# Reading a nanobody interface on a phage prohead protease

The target is an HK97 family phage prohead protease from Macrococcus, possibly just one domain of it.

Target sequence: MSQEITGYAIRFNEWCKTDRYNKCMLIKEALSKEVLKDVRLLFNHDWNKVLARQGAGTLTLTIDDKGLRYTSSLTNTSYAKEVFNMIKSNNYNCCEIKVKYNEKYSKRSYNAKEQVYETIISKVDEIVEISILDEPDVNNNKVYAKDRENDLKRIKKLKEEIRRL

Starting nanobody: QVQLQESGGGLVQPGGSLRLSCAASGSTEDINSMGWYRQDPGKGRELVALIFSSGRIDYAGSVKGRFTISRDNAKNTVYLEMSSLKPEDTAVYYCNARLNWFMPSGNSFWGQGTQVTVSS

A model of the two together, with the target as the first chain:
């Protein structure tokens, strides 16, 4: 059985609330193809639980107008199978990115009315990793199992073939 | 990982002065900003002062002109010199450090807090 997942690791031009007192945004220009090299997909930021990797051909990253999209075939380890089943059952539904940036490629402003720092990042130096989380989606970056999409496409193709008879 | 240790809180009379210290340890090279928030019981934490790695300093309007934040880079320590203290400055003061990486679930660390009480 294929253990394929997809989603966005981050959306551009959308506020992410990093804690009670801070929110951040990446503009589209903040990510370039130069930082998309050998990124790993982890479970819960745990480097002992690698789910996929660009260098192994099990993770594909694409920059589009909406954000950084990933498609992945998860490894066949016992923990990766458990994570996939939790995604399929919608008990895990969140993905997030970890990046490094230099302060000079950001603008930070304090919003005194809302009591929150607003940070806009215009250049990312490195994608440290992307992760599937065991916590609720705080910033609405959802993850989906791809086998349901494939099943619906297969059913549609079969209906078309039946119609020709 | 960054750990923060505050010190210097206490009881003072109105018009008095205090100096708070916050020492950072661990992965301190990742720190983008350090500073102070304060909290009244039952309320959220409000900004007091923040110093950035660039040297930029932000103050809350209510403390500007009375409080001074500074940093000793060699010791990874920030200081808050508080003068002309008012009863309204009574709060728990928390040190905050924010890192140079971004992750939607969080990129900052907090100290345990130090009590400042201004009363006669």

Numbering runs sequentially along each chain rather than following an antibody scheme. The structures are models, and every effect on binding comes from computation, not experiment.

In the starting design, the nanobody's CDR3 loop runs along target residues E96 to Y101, with its F102 among target C24, L26, V99 and I121. CDR1 and CDR2 lie near target E103 and R108, while the framework meets target Y21 and Y117. Each mutant is made from the template, the best design so far, and compared with it. Mutations are always in the nanobody.

## CDR3 and the neighboring loops

Problem: What does W101D/F102E/M103L do to the middle of CDR3?

Solution: It is predicted to impair binding greatly. Originally, W101 lies against target K98 and K100, F102 fills a largely hydrophobic pocket, and M103 touches target H45, E96 and K98. The mutant cannot be placed reliably, so its contacts are unknown, though burying a carboxylate in that pocket is plausibly costly.

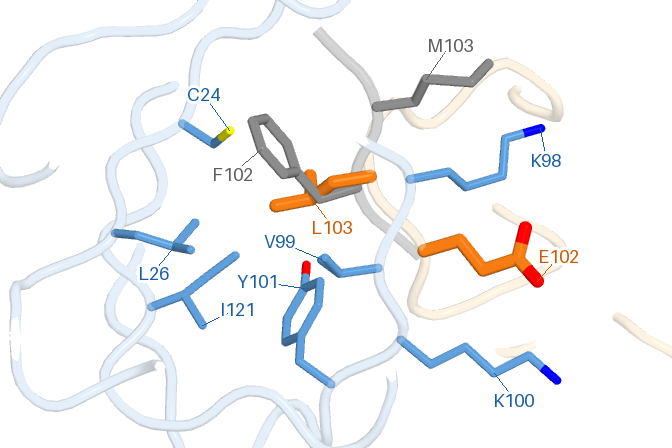
F102E and M103L near target C24, K98 and V99, with old side chains gray, new ones orange and target residues blue. Each close-up shows one of several predicted models, with close polar atoms joined by dashes; a bond that most other predictions lack is treated as absent in the text.

Problem: How does L50I/R98L, in CDR2 and CDR3, compare?

Solution: Predicted binding is essentially unchanged, and the template stays. I50 keeps the contact with target Y117. L98 removes a positive charge beside target R108 but loses a hydrogen bond to target N22, effects that may cancel.

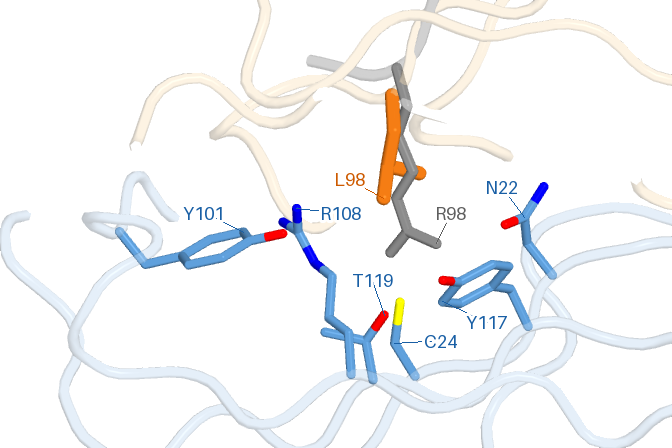
R98L with target N22 and R108.

Problem: What follows from D30L/S105A, in CDR1 and CDR3?

Solution: The pair is predicted to impair binding. D30 only grazes target K100, and L30 finds no lasting partner. A105 keeps the backbone hydrogen bond to target E96 but lacks serine's hydroxyl bond to it, which may contribute.

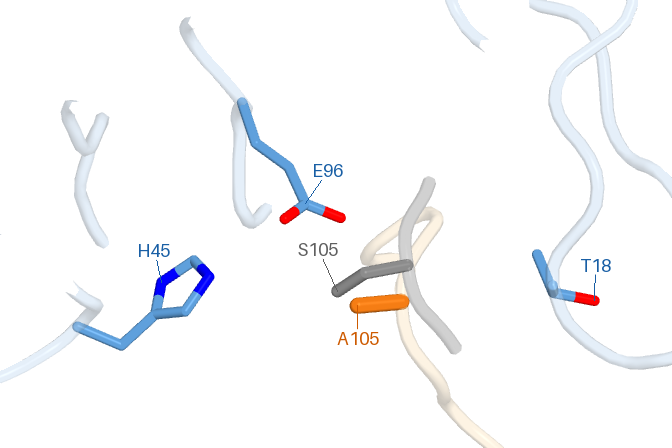
S105A with target H45 and E96.

Problem: What happens when W101I/F102V shrinks the CDR3 aromatics?

Solution: The model predicts about the same binding, so neither mutation is kept. I101 retains target K98 but loses K100. V102 reaches less of the pocket, yet remains hydrophobic and keeps its backbone bond to target V99, perhaps enough here.

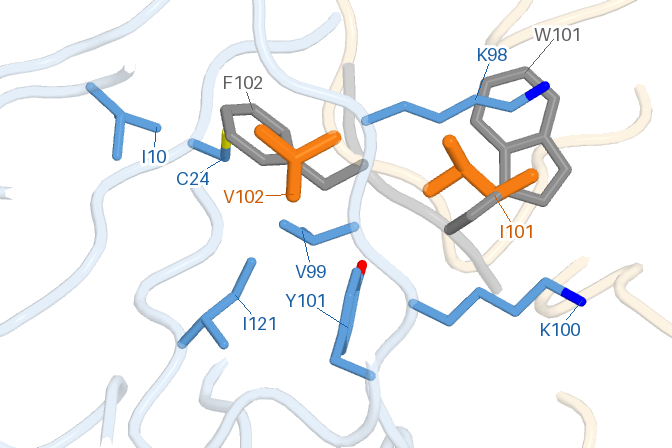
W101I and F102V with target C24, K98 and V99.

Problem: What does rearranging charges with S53R/R98M/S105E do?

Solution: Again, predicted binding holds level. In CDR2, R53 loses serine's hydrogen bond to target E103. M98 touches target N22 and R108 without a like charge, and E105 trades bonds to target E96 for a salt bridge with target K98. Gains and losses may balance.

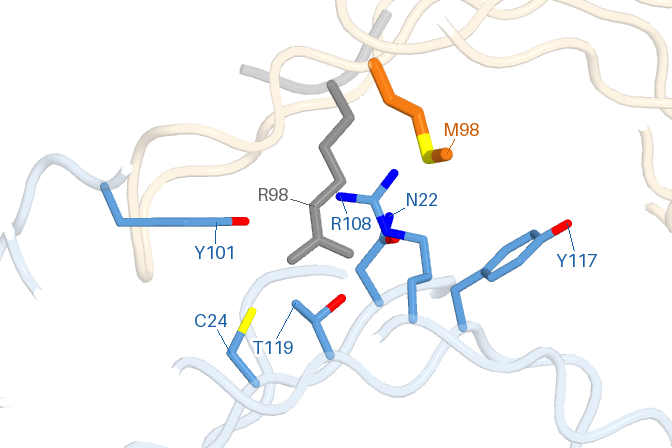
R98M with target N22 and R108.

Problem: How does R98Q/S108N, at the two ends of CDR3, fare?

Solution: It is predicted to improve binding and becomes the template. Q98 hydrogen-bonds to target R108, where arginine brought a like charge. N108 bonds to target N22 instead of D19, which framework W110 now engages. Leucine and methionine also removed the charge without a net gain, so the new polar network is a likelier explanation.

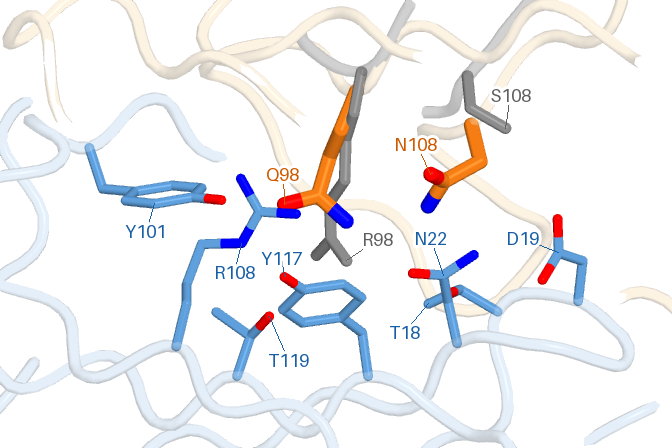
R98Q and S108N with target D19, N22 and R108.

## Around CDR1, CDR2 and the CDR3 pocket

Problem: What comes of I31F/M34V in CDR1 together with D58N in CDR2?

Solution: This mutant is predicted to improve binding, and all its mutations carry forward. Positions 31 and 34 have no persistent target contact before or after, and N58 loses aspartate's bond to target Y117. The pose shifts, however: framework Y37 bonds to target R108, and R45 and L47 make backbone bonds to target Y117. The benefit may be indirect.

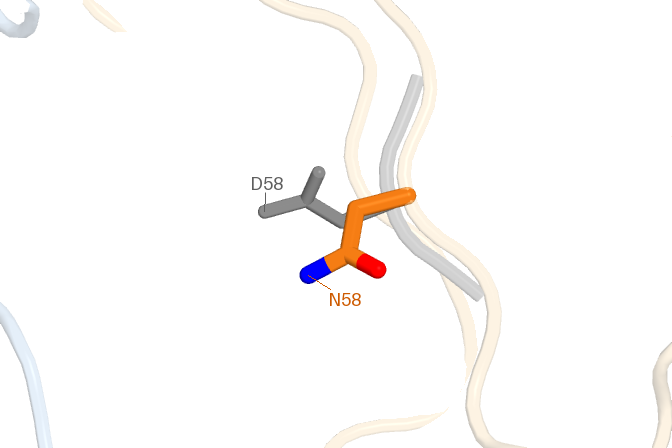
D58N, with the old binder laid onto the new pose and no target residue close enough to draw.

Problem: How does CDR3 respond to L99F/F102Y/M103L?

Solution: Predicted binding is severely impaired. Position 99 still just brushes target Y101. Y102 leaves the pocket for target K98, losing the backbone bond to target V99, while L103 moves in against target C24, V99 and I121. Tyrosine's hydroxyl may suit the pocket poorly, although the mutations are not tested separately.

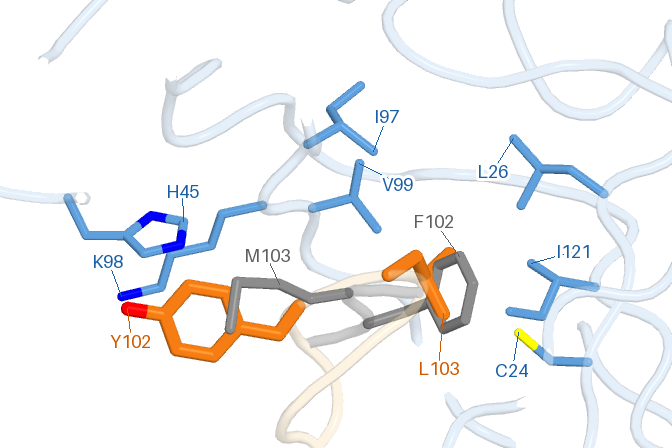
F102Y and M103L with target C24, K98, V99 and I121.

Problem: What about L50S/F52H in CDR2 with L99P in CDR3?

Solution: The combination is predicted to improve binding and is the new template. H52 keeps phenylalanine's contact with target E103 and adds a hydrogen bond, a sensible match for a carboxylate. S50 drops a faint contact with target R108, and P99 stays marginal to target Y101. Histidine may help, but its share is not isolated.

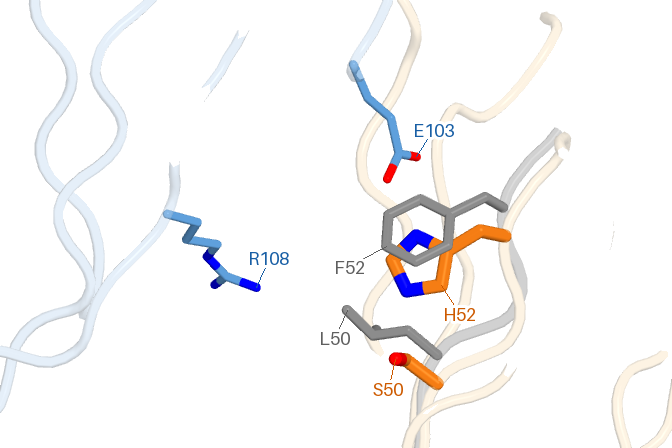
F52H and L50S with target E103 and R108.

Problem: What is the effect of R56G/S105I, in CDR2 and CDR3?

Solution: It is predicted to impair binding sharply. G56 gives up a salt bridge to target E103. I105 touches target E96 and V138, but replaces a hydroxyl bonded to E96 with hydrocarbon, probably a poor neighbor for that charge.

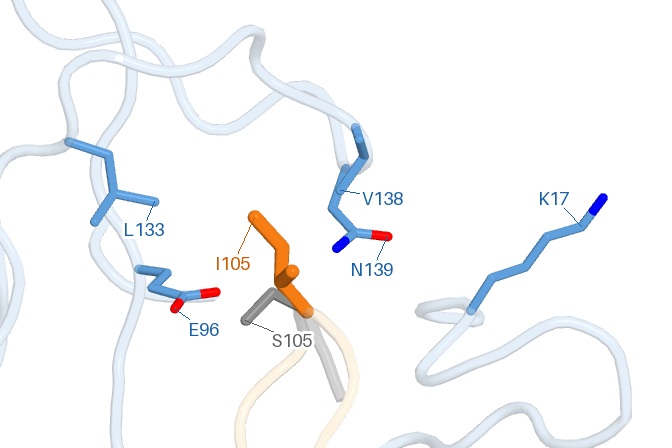
S105I with target E96 and V138.

Problem: How do the hydrophobic replacements R56F/F102L/N107L behave?

Solution: The prediction is much impaired binding. F56 also loses the salt bridge, and L107 remains peripheral. L102 keeps its backbone bond but no longer reaches target C16, T18 or L26, while P104 loses its packing against target E96 and N139. The loop may sit less snugly.

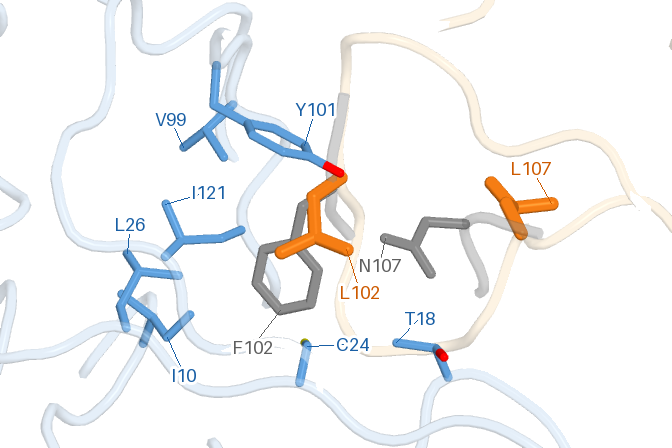
F102L and N107L with target T18, C24 and L26.

## Along CDR3 and beside target E103

Problem: What does N100S/P104S do within CDR3?

Solution: It is predicted to impair binding. S100 preserves the backbone pairing with target Y101. S104 gains a hydrogen bond to target E96 but loses proline's packing against E96 and N139, and presumably its stiffening of the loop.

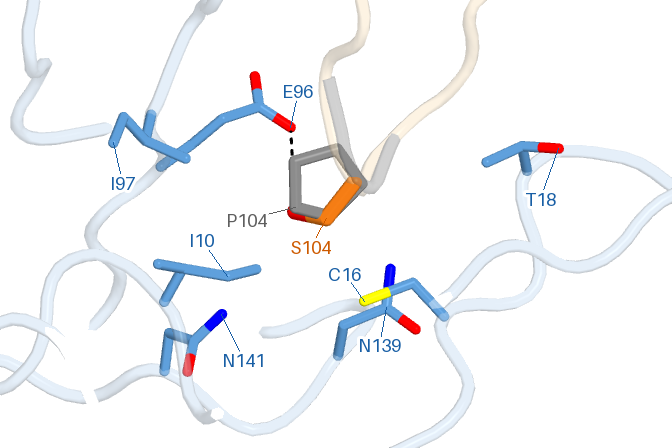
P104S with target C16, E96 and N139.

Problem: And H52F/N100T/P104S?

Solution: Here too, predicted binding is impaired. F52 cannot hydrogen-bond to target E103, while T100 keeps the backbone pairing. S104 again bonds to target E96, but now loses even the backbone bond to target N139. The shared loss of proline is a reasonable suspect.

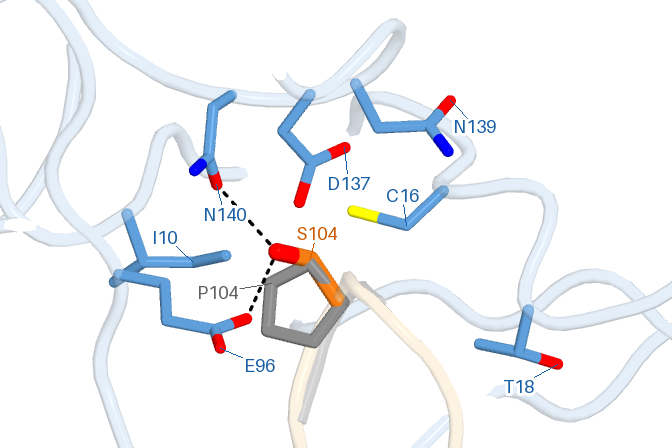
P104S with target C16, E96 and N139.

Problem: Where does H52F/W101D/M103F lead?

Solution: It is predicted to impair binding heavily. D101 gains a salt bridge to target K98, and F103 keeps methionine's partners. However, F52 loses the bond to target E103, F102 loses target C16, and P104 loses its bond to target N139. The new charge pair apparently cannot compensate.

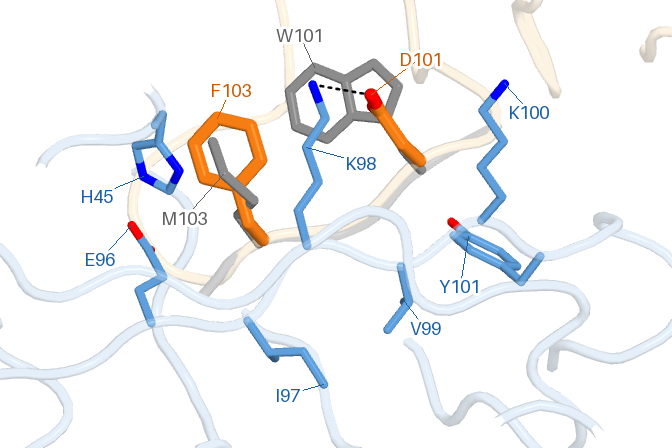
W101D and M103F with target E96, K98 and K100.

Problem: What results from S33H/S53N/F102V, spanning all the CDRs?

Solution: A large impairment of binding is predicted. H33 gains a hydrogen bond to target E103, N53 loses a faint contact there, and V102 covers less of the pocket. Valine was tolerated alongside W101I in an earlier template, so its smaller size alone does not explain this result.

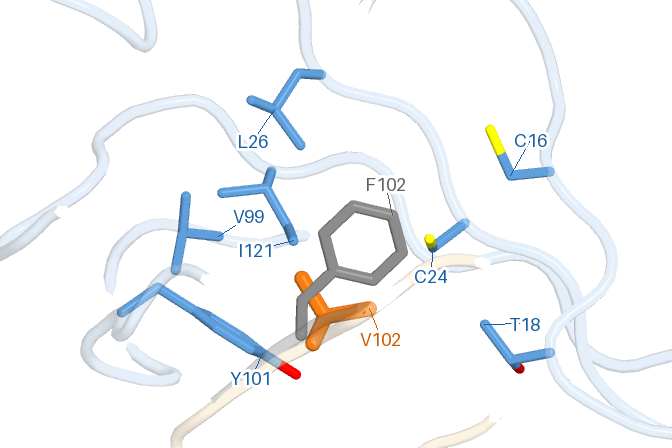
F102V with target C24, L26 and I121.

Problem: How does N32E/P104A, in CDR1 and CDR3, perform?

Solution: The pair is predicted to impair binding strongly. E32 scarcely touches target E103, where asparagine rested, possibly because like charges repel. A104 keeps target C16 and the backbone bond to target N139, but loses proline's wider packing.

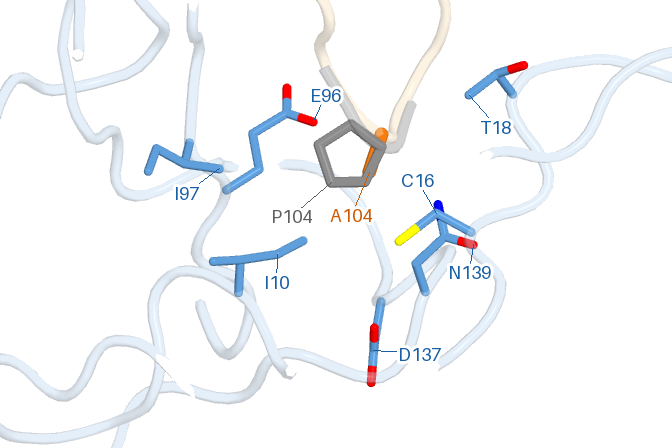
P104A with target C16, E96 and N139.

Problem: What does R56S/N100S do?

Solution: Predicted binding stays about the same, leaving the template in place. S56 loses the salt bridge to target E103, and S100 keeps the backbone pairing with target Y101. The bridge therefore seems dispensable, and the other mutations accompanying R56G, R56F and N100S become likelier causes of those earlier declines.

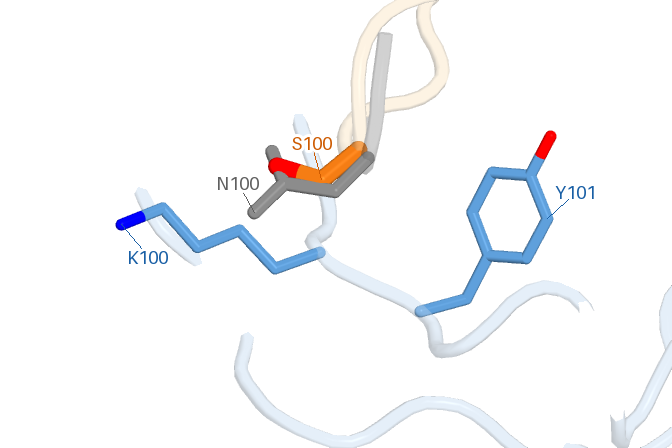
N100S with target K100 and Y101.

## What this target wants

The best design carries I31F/M34V/L50S/F52H/D58N/R98Q/L99P/S108N. It has a confidently modelled interface and is predicted to bind far better than the start.

Final nanobody: QVQLQESGGGLVQPGGSLRLSCAASGSTEDFNSVGWYRQDPGKGRELVASIHSSGRINYAGSVKGRFTISRDNAKNTVYLEMSSLKPEDTAVYYCNAQPNWFMPSGNNFWGQGTQVTVSS

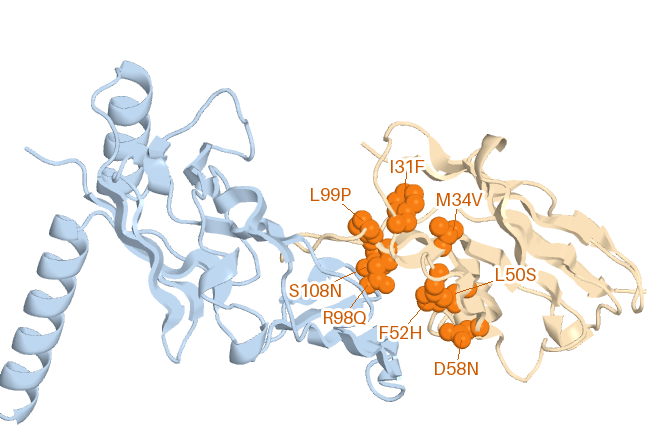
The final complex, with the target pale blue, the binder pale orange and side chains that differ from the start as orange spheres.

The predictions favor a CDR3 whose backbone pairs with target V99 and Y101, with a hydrophobic residue at nanobody position 102. Phenylalanine fills that pocket most fully. They also favor keeping W101 against the target's lysines, P104 against target C16 and N139, and the small, polar S105 beside target E96.

Around this core, neutral polar side chains are preferred: Q98, which bonds to target Y101 in the final model, N108 beside target N22, and H52 at target E103. Framework Y37, R45, L47 and W110 complete the interface, while the side chains at 56 and 100 appear more flexible in choice.

The predictions disfavor mutants with acidic residues at 32, 101 or 102, tyrosine at 102, alanine or isoleucine at 105, or no proline at 104. Because every mutant combines mutations, these preferences remain inferences.